Reading a nanobody interface, swap by swap

The surface this nanobody covers is made of a strand near the target's N-terminus, a neighboring helix and a few residues beside them. The target is a putative anti-sigma-B factor antagonist from Legionella. All structures and outcomes here are computed rather than measured, and real binding may differ.

Target sequence: MTTIKFKPETNLTFKTVVTVRNQLYQAMAESPAEKFCLDLSAVNHCDSAGLALIIEARKLCKQKNKIFDVVGISPETQSLAEFCGVKSLLQFA

Starting binder sequence: QLQLVESGGGLVQAGGSMRLSCAASRNIENMGVGWHRQAPGKQRELVAKIGIYAEVYADSVKGRFTISRDNTKNTVYLQMNSLKVEDTAVYYCAALDRSRGKEYWGQGTQVTVSS

This is the structural model for those sequences.
Amino acid sequence: MTTIKFKPETNLTFKTVVTVRNQLYQAMAESPAEKFCLDLSAVNHCDSAGLALIIEARKLCKQKNKIFDVVGISPETQSLAEFCGVKSLLQFA
Amino acid sequence: QLQLVESGGGLVQAGGSMRLSCAASRNIENMGVGWHRQAPGKQRELVAKIGIYAEVYADSVKGRFTISRDNTKNTVYLQMNSLKVEDTAVYYCAALDRSRGKEYWGQGTQVTVSS
Repeated sequence: MTTIKFKPETNLTFKTVVTVRNQLYQAMAESPAEKFCLDLSAVNHCDSAGLALIIEARKLCKQKNKIFDVVGISPETQSLAEFCGVKSLLQFA
Repeated sequence: QLQLVESGGGLVQAGGSMRLSCAASRNIENMGVGWHRQAPGKQRELVAKIGIYAEVYADSVKGRFTISRDNTKNTVYLQMNSLKVEDTAVYYCAALDRSRGKEYWGQGTQVTVSS
């Protein structure tokens, strides 16, 4: 069993989300793996567009029968997820 | 034509660390490059791969092994920490040229982890 790890090195905001989305789709295509790990430990700022990208990644993994994992969520991003009512979607078993 | 030469293998005690290097004969910046291993009597398996946007790890090595790339030296590294006896294998460097659909393989380097 293998894991793709994608670690964006930019903010996840309205200004960057299109670029990061393209990189995420290409990262997922680089290898057939059973798990996809989104590593946010290098992400300094995340707004509601960034949260939408995280949710899109989760949905895409479900459609492709991949286990989705997200790590490195900052306290700031976690607070935004709570405010937006999507905290449960970002916490996985 | 691309040549891959592995180095850094050898004997190490369990719990120890080792770093493998894969030197390429030309620029590999836009290729997927990785490490496979084959233990005696077993199938060759992917250990780790570094692409343009992503790294891939076998679950058996995730958290212990780290792949990295230095494009100025055309070299890919595998840092192996917390080594276990089951990590004993011949480790092969492999590169995929996506534009040509061609794979290149090194000759392999033996890694032996003793208890």

Numbering runs sequentially along each chain, without an antibody scheme. At the start, the binder's CDR2 meets both strand and helix: its E55 and Y57 pair backbone to backbone with target K5 and T3, while its I52, Y53 and A54 hydrogen-bond through their backbones to target E30. Each trial is compared with the reference, the best design so far, and every swap is in the binder.

Suppose G51A+R98E is introduced. What happens to predicted binding?

Result: It probably weakens greatly. Binder G51 and R98, the latter in CDR3, only graze target E30, and the variant cannot be placed reliably. A glutamate might repel E30, or the added methyl might crowd CDR2, but the trial does not separate the two.

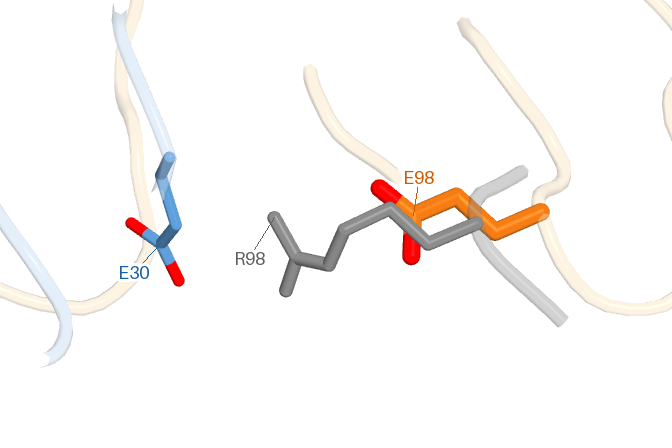
R98E beside target E30, with the old side chain gray, the new one orange and target residues blue. Each close-up shows one of several predicted models, with close polar atoms joined by dashes; the text counts only contacts that most of the models share.

Does I52F+Y53E leave the predicted affinity intact?

Result: No, it drops sharply. Binder Y53 lies against target F6, Q23, Q26 and A27, and no dependable pose remains after the swaps. Glutamate trades a broad ring for a charge, plausibly a poor match for this partly nonpolar patch, though the bulkier F52 may also matter.

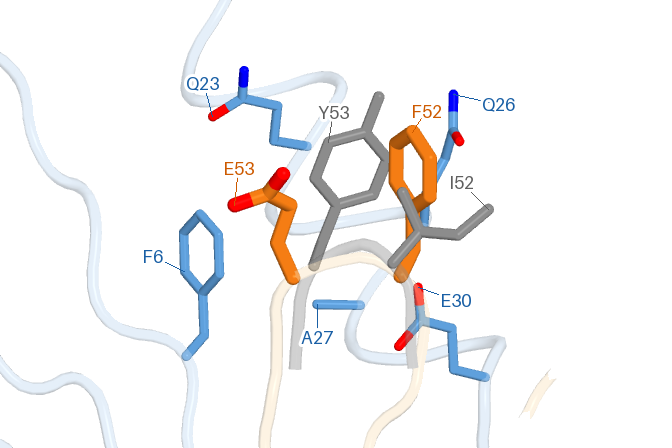
I52F+Y53E laid onto the reference pose, with target F6, Q23, Q26, A27 and E30.

Can you tell whether G51D+Y57E gains or loses predicted affinity?

Result: It loses a great deal. The binder no longer settles into a clear position, so its backbone bond from position 57 to target T3 cannot be followed. Both swaps add negative charge, and an aspartate next to target E30 is one possible cause.

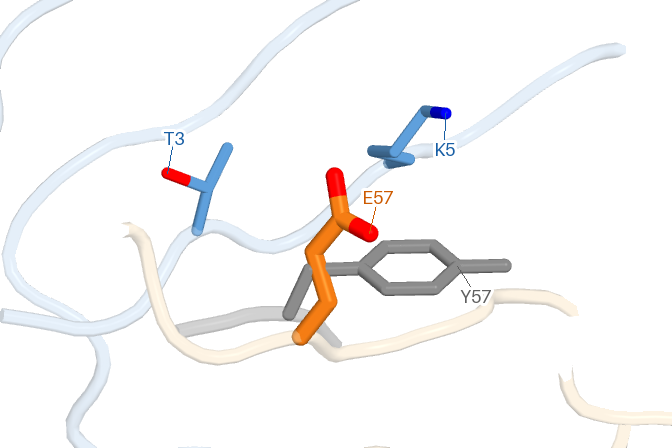
Y57E with target T3 and K5.

Suppose the binder carries E55K+Y57T. How is binding expected to respond?

Result: It likely becomes much weaker. Both original residues hold the target strand through their backbones, which lysine and threonine could in principle also do. Yet the variant's placement is uncertain, perhaps because the new lysine would sit beside the positive target K5.

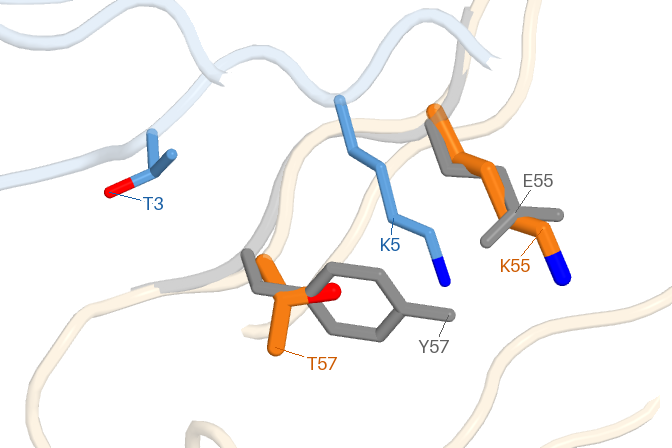
E55K+Y57T laid onto the reference pose, with target T3 and K5.

Does Y53I alone preserve the modelled affinity?

Result: No, it falls steeply. No trustworthy complex emerges, and this time a single swap is responsible. Isoleucine is hydrophobic, but its short, branched shape probably cannot span target F6 and the helix as the flat tyrosine ring does.

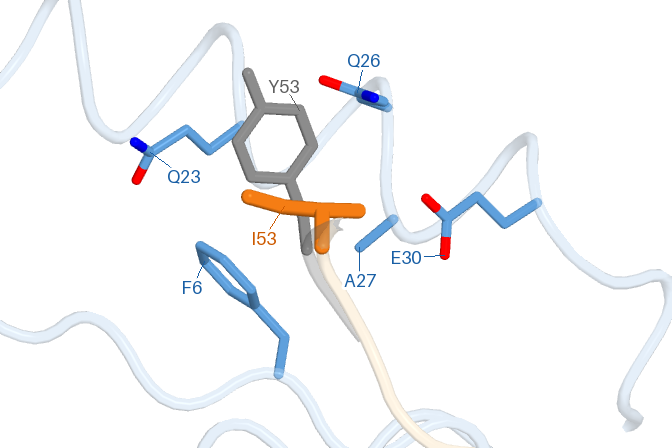
Y53I with target F6, Q23, Q26, A27 and E30.

Is the Y57H+R98I variant predicted to gain or lose affinity?

Result: Neither; predicted affinity is about the same. Binder H57 keeps the backbone bond to target T3 and also rests against it, while I98 makes no lasting contact. Elsewhere, binder K49 gains a hydrogen bond to the target's E30 backbone, and binder V56 meets target S31. These additions bring no net benefit, so the reference stays.

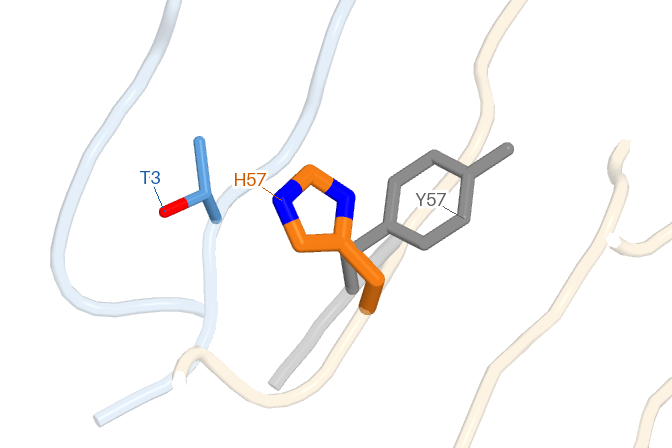
Y57H with target T3.

Suppose E55W+Y57S is introduced. What becomes of predicted binding?

Result: Probably little changes, and neither swap is kept. Both backbone bonds to the strand survive, and the tryptophan leans on target K5. Binder K49 and V56 gain the same contacts as in the previous trial, but binder Y53 leaves target A27 and binder A54 loses its bond to target E30. Backbone pairing can apparently accommodate side chains of very different sizes.

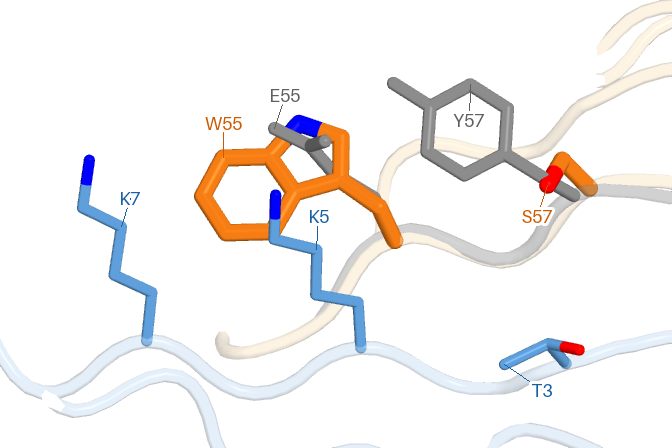
E55W+Y57S with target T3, K5 and K7.

Does R98T leave the computed affinity intact?

Result: No, it drops. Binder R98 only brushes target E30, yet with threonine the pose becomes unreliable. Positive charge near E30 may help, although it cannot be indispensable, since isoleucine here is tolerated alongside Y57H.

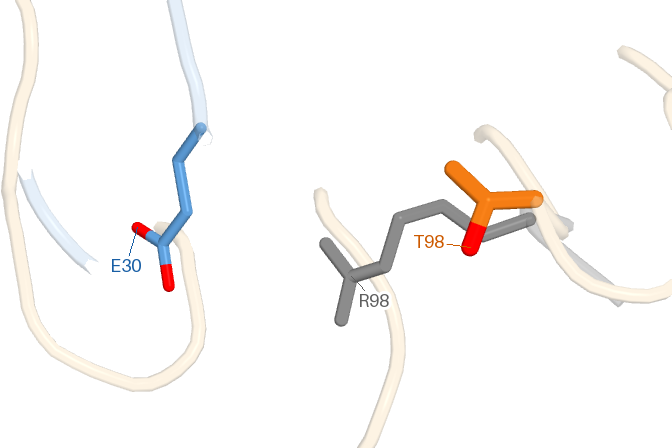
R98T with target E30.

Would you expect Y53G+Y57F to gain or lose affinity?

Result: It is predicted to lose heavily, with no well-defined complex. Glycine removes the whole side chain that covers target F6 and the helix, whereas phenylalanine removes only a hydroxyl near target T3. The earlier Y53I result makes position 53 the likelier cause, without proving it.

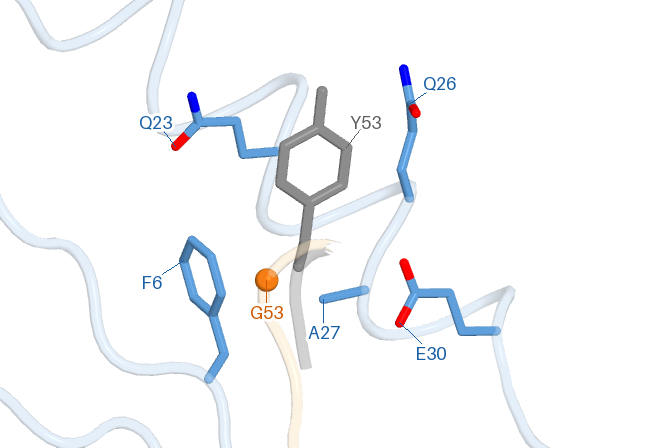
Y53G laid onto the reference pose, with target F6, Q23, Q26, A27 and E30.

Suppose Y53R is made on its own. What happens to modelled binding?

Result: It probably weakens. Arginine is long and has a flat end, but it yields no convincing placement on the target. A flexible, charged side chain seems a poor substitute for tyrosine against target F6 and A27.

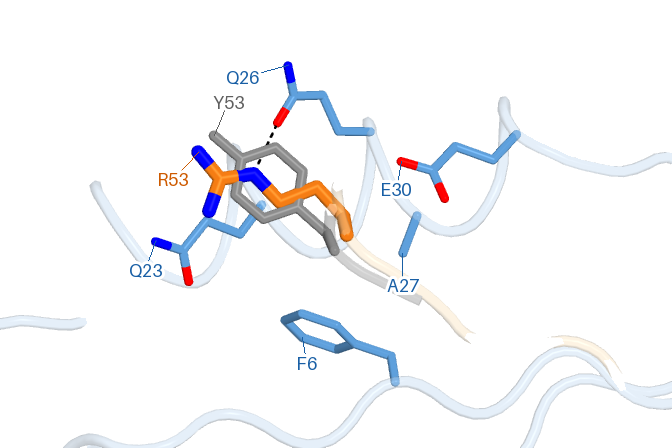
Y53R with target F6, Q23, Q26, A27 and E30.

Does I28T+Y57I leave the predicted affinity unchanged?

Result: No, it increases, and this variant becomes the reference. Binder position 28, in CDR1, has no persistent target contact before or after, and I57 keeps the backbone bond to target T3. Binder K49 gains its bond to the target's E30 backbone, while binder V56 loses contact with target I4. The K49 bond also appears in variants that do not improve, so the contacts leave this gain unexplained.

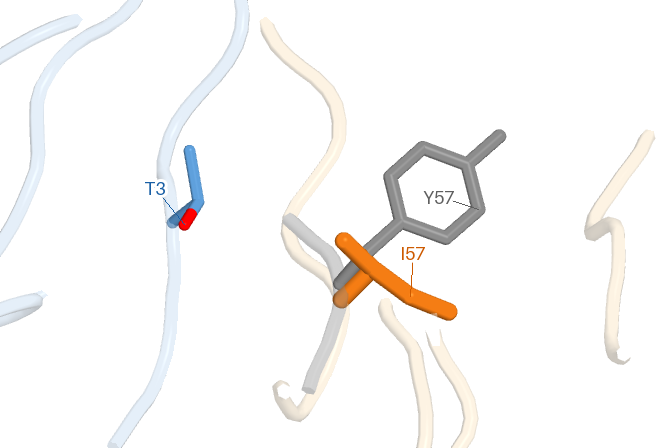
Y57I with target T3.

Starting from this reference, does Y53F+I57V gain or lose computed affinity?

Result: It loses computed affinity. Binder F53 covers the same target residues as tyrosine and retains the backbone bond to target E30, and binder V57 still pairs with target T3. The missing hydroxyl or the smaller side chain at 57 could matter, but the contacts do not show why.

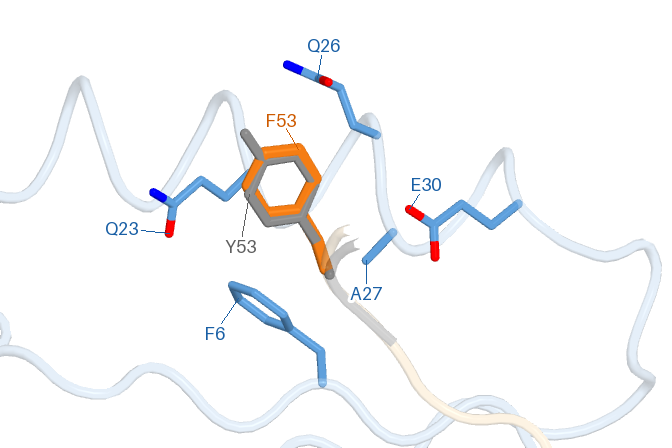
Y53F with target F6, Q23, Q26, A27 and E30.

Suppose L96E is introduced into CDR3. How does predicted binding respond?

Result: It likely improves, and L96E joins I28T+Y57I in the reference. Neither leucine nor glutamate holds a steady contact with the target, though binder V56 now rests on target S31. The effect may be indirect, perhaps through the way CDR3 sits against the rest of the binder.

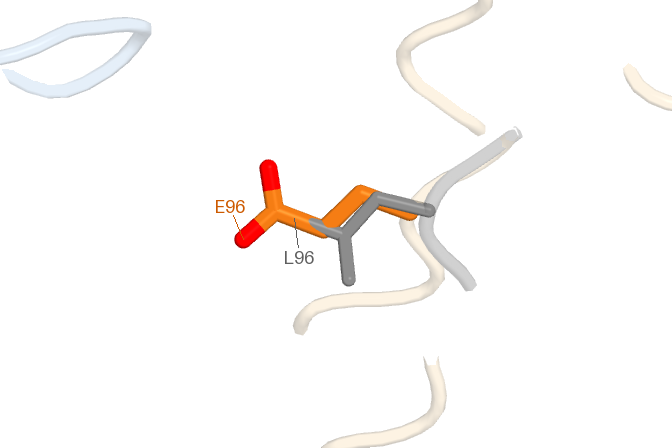
L96E, with no target residue near enough to be drawn.

Does I52V+I57L leave the modelled affinity where it is?

Result: No, it rises, and both swaps enter the reference. Binder I52 by now only skims target E30, as does the valine replacing it, and binder L57 preserves the backbone bond to target T3. With these contacts unchanged, a subtler fit of CDR2 is only a guess, and neither swap can be credited alone.

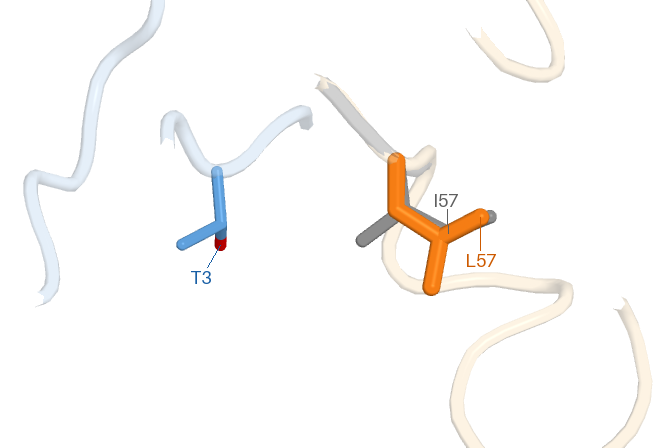
I57L with target T3.

Can you tell whether R98Y+S99A gains or loses predicted affinity?

Result: It loses by a wide margin. In the current reference, binder R98 hydrogen-bonds to the backbone of target A29 and E30, whereas tyrosine merely lies against E30. Binder position 99 makes no steady contact either way. Target E30 also loses its salt bridge with binder K49 and its packing with K49 and A54, bonding instead to the backbone of binder residues 52 to 54. Losing both positive partners at the helix end plausibly explains the decline.

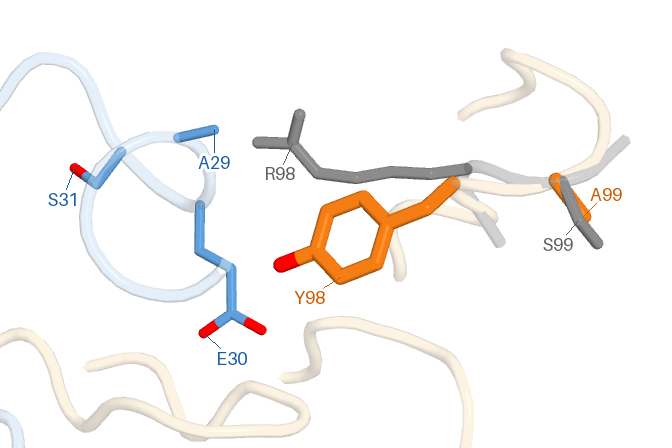
R98Y+S99A with target A29, E30 and S31.

Suppose the binder receives Y53Q. What is expected of its binding?

Result: It probably weakens. Glutamine still reaches target Q23 and Q26 and adds A27, but it loses F6. Target E30 again exchanges its salt bridge and packing for bonds to the backbone of binder residues 52 to 54. The aromatic contact and the charge pair may be worth more than what replaces them.

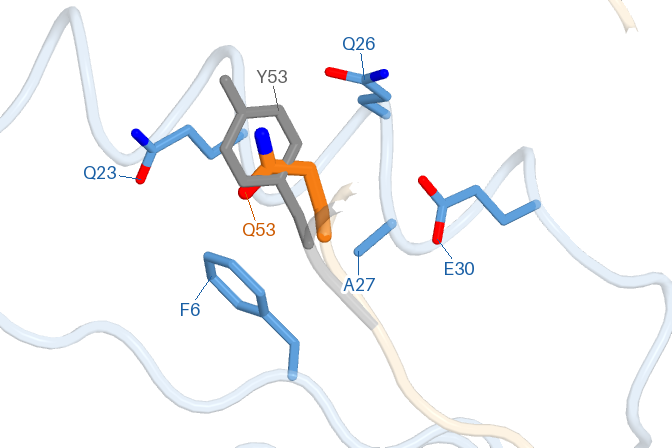
Y53Q with target F6, Q23, Q26, A27 and E30.

Does A54Q+E55Q keep the computed affinity intact?

Result: No, it drops a long way, and the binder adopts a different pose. In the reference, binder A54 fits against target A27 and E30, and binder E55 pairs with target K5. Q54 instead lies against target I67, F92 and A93 and bonds to the backbones of F68 and A93, while Q55 hardly reaches I67. Glutamine may be too large for the alanine's original space, though that swap is not tested alone.

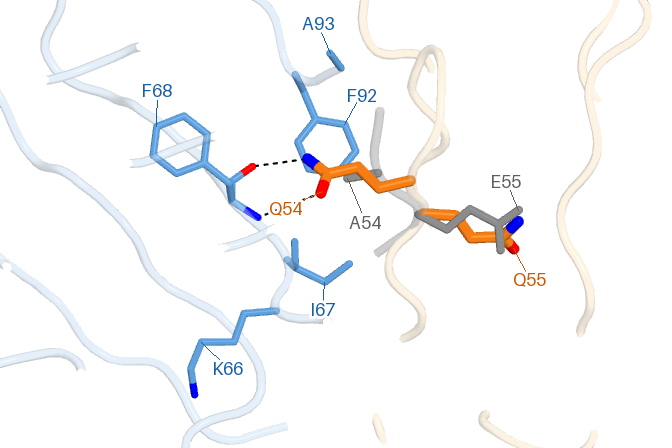
A54Q+E55Q with target K66, I67, F68, F92 and A93, the reference binder laid onto the variant's pose.

Is E55I+V56L predicted to gain or lose affinity?

Result: A large loss is predicted. Binder E55 pairs with target K5 and binder V56 sits against target E30 and S31, but the variant has no reliable pose. Since position 55 accepts tryptophan in an earlier pair, crowding by the longer leucine is a reasonable but untested suspicion.

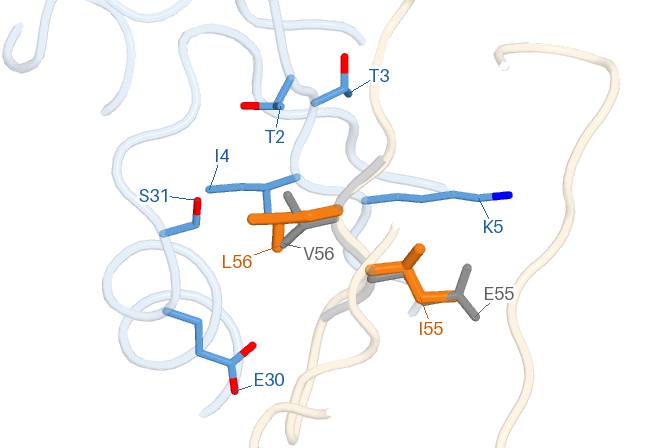
E55I+V56L with target T2, T3, I4, K5, E30 and S31.

The best design of the series carries I28T+I52V+Y57L+L96E. It is predicted to bind far better than the start, and its interface is modelled with confidence.

Final binder sequence: QLQLVESGGGLVQAGGSMRLSCAASRNTENMGVGWHRQAPGKQRELVAKIGVYAEVLADSVKGRFTISRDNTKNTVYLQMNSLKVEDTAVYYCAAEDRSRGKEYWGQGTQVTVSS

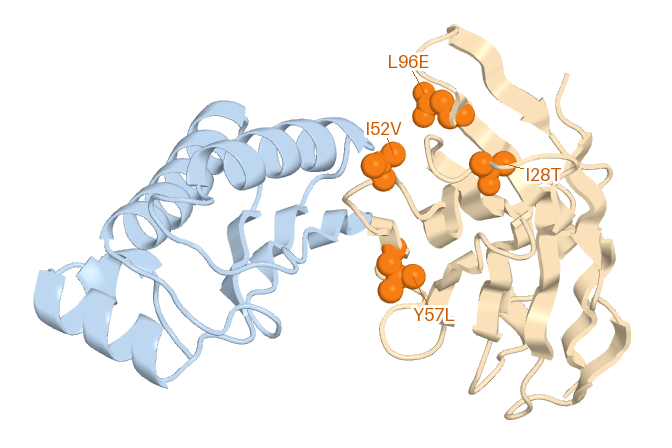
The whole final complex, with the target pale blue, the binder pale orange and side chains that differ from the start as orange spheres.

Along the target strand, the predictions favor backbone pairing from binder positions 55, 57 and 59 to target K5, T3 and M1. The binder's framework D59 also hydrogen-bonds to target T3 and forms a salt bridge with target K35, which suits an acidic side chain, although no alternative is tried. Several side chains preserve the pairing at 57, with isoleucine and leucine appearing in the improved designs.

Against the helix, the predictions favor tyrosine at binder position 53, covering target F6, Q23 and Q26; every variant that replaces it fares worse. Around target E30, they favor the binder's small A54 and V56 together with its positive K49 and R98. Pairs that enlarge binder position 51, 54 or 56, or put lysine at 55, fare badly and are best avoided, even though the individual causes remain uncertain. Charge alone is an incomplete guide, since binder E96 ends up near the like-charged target E30 and is still favored over leucine.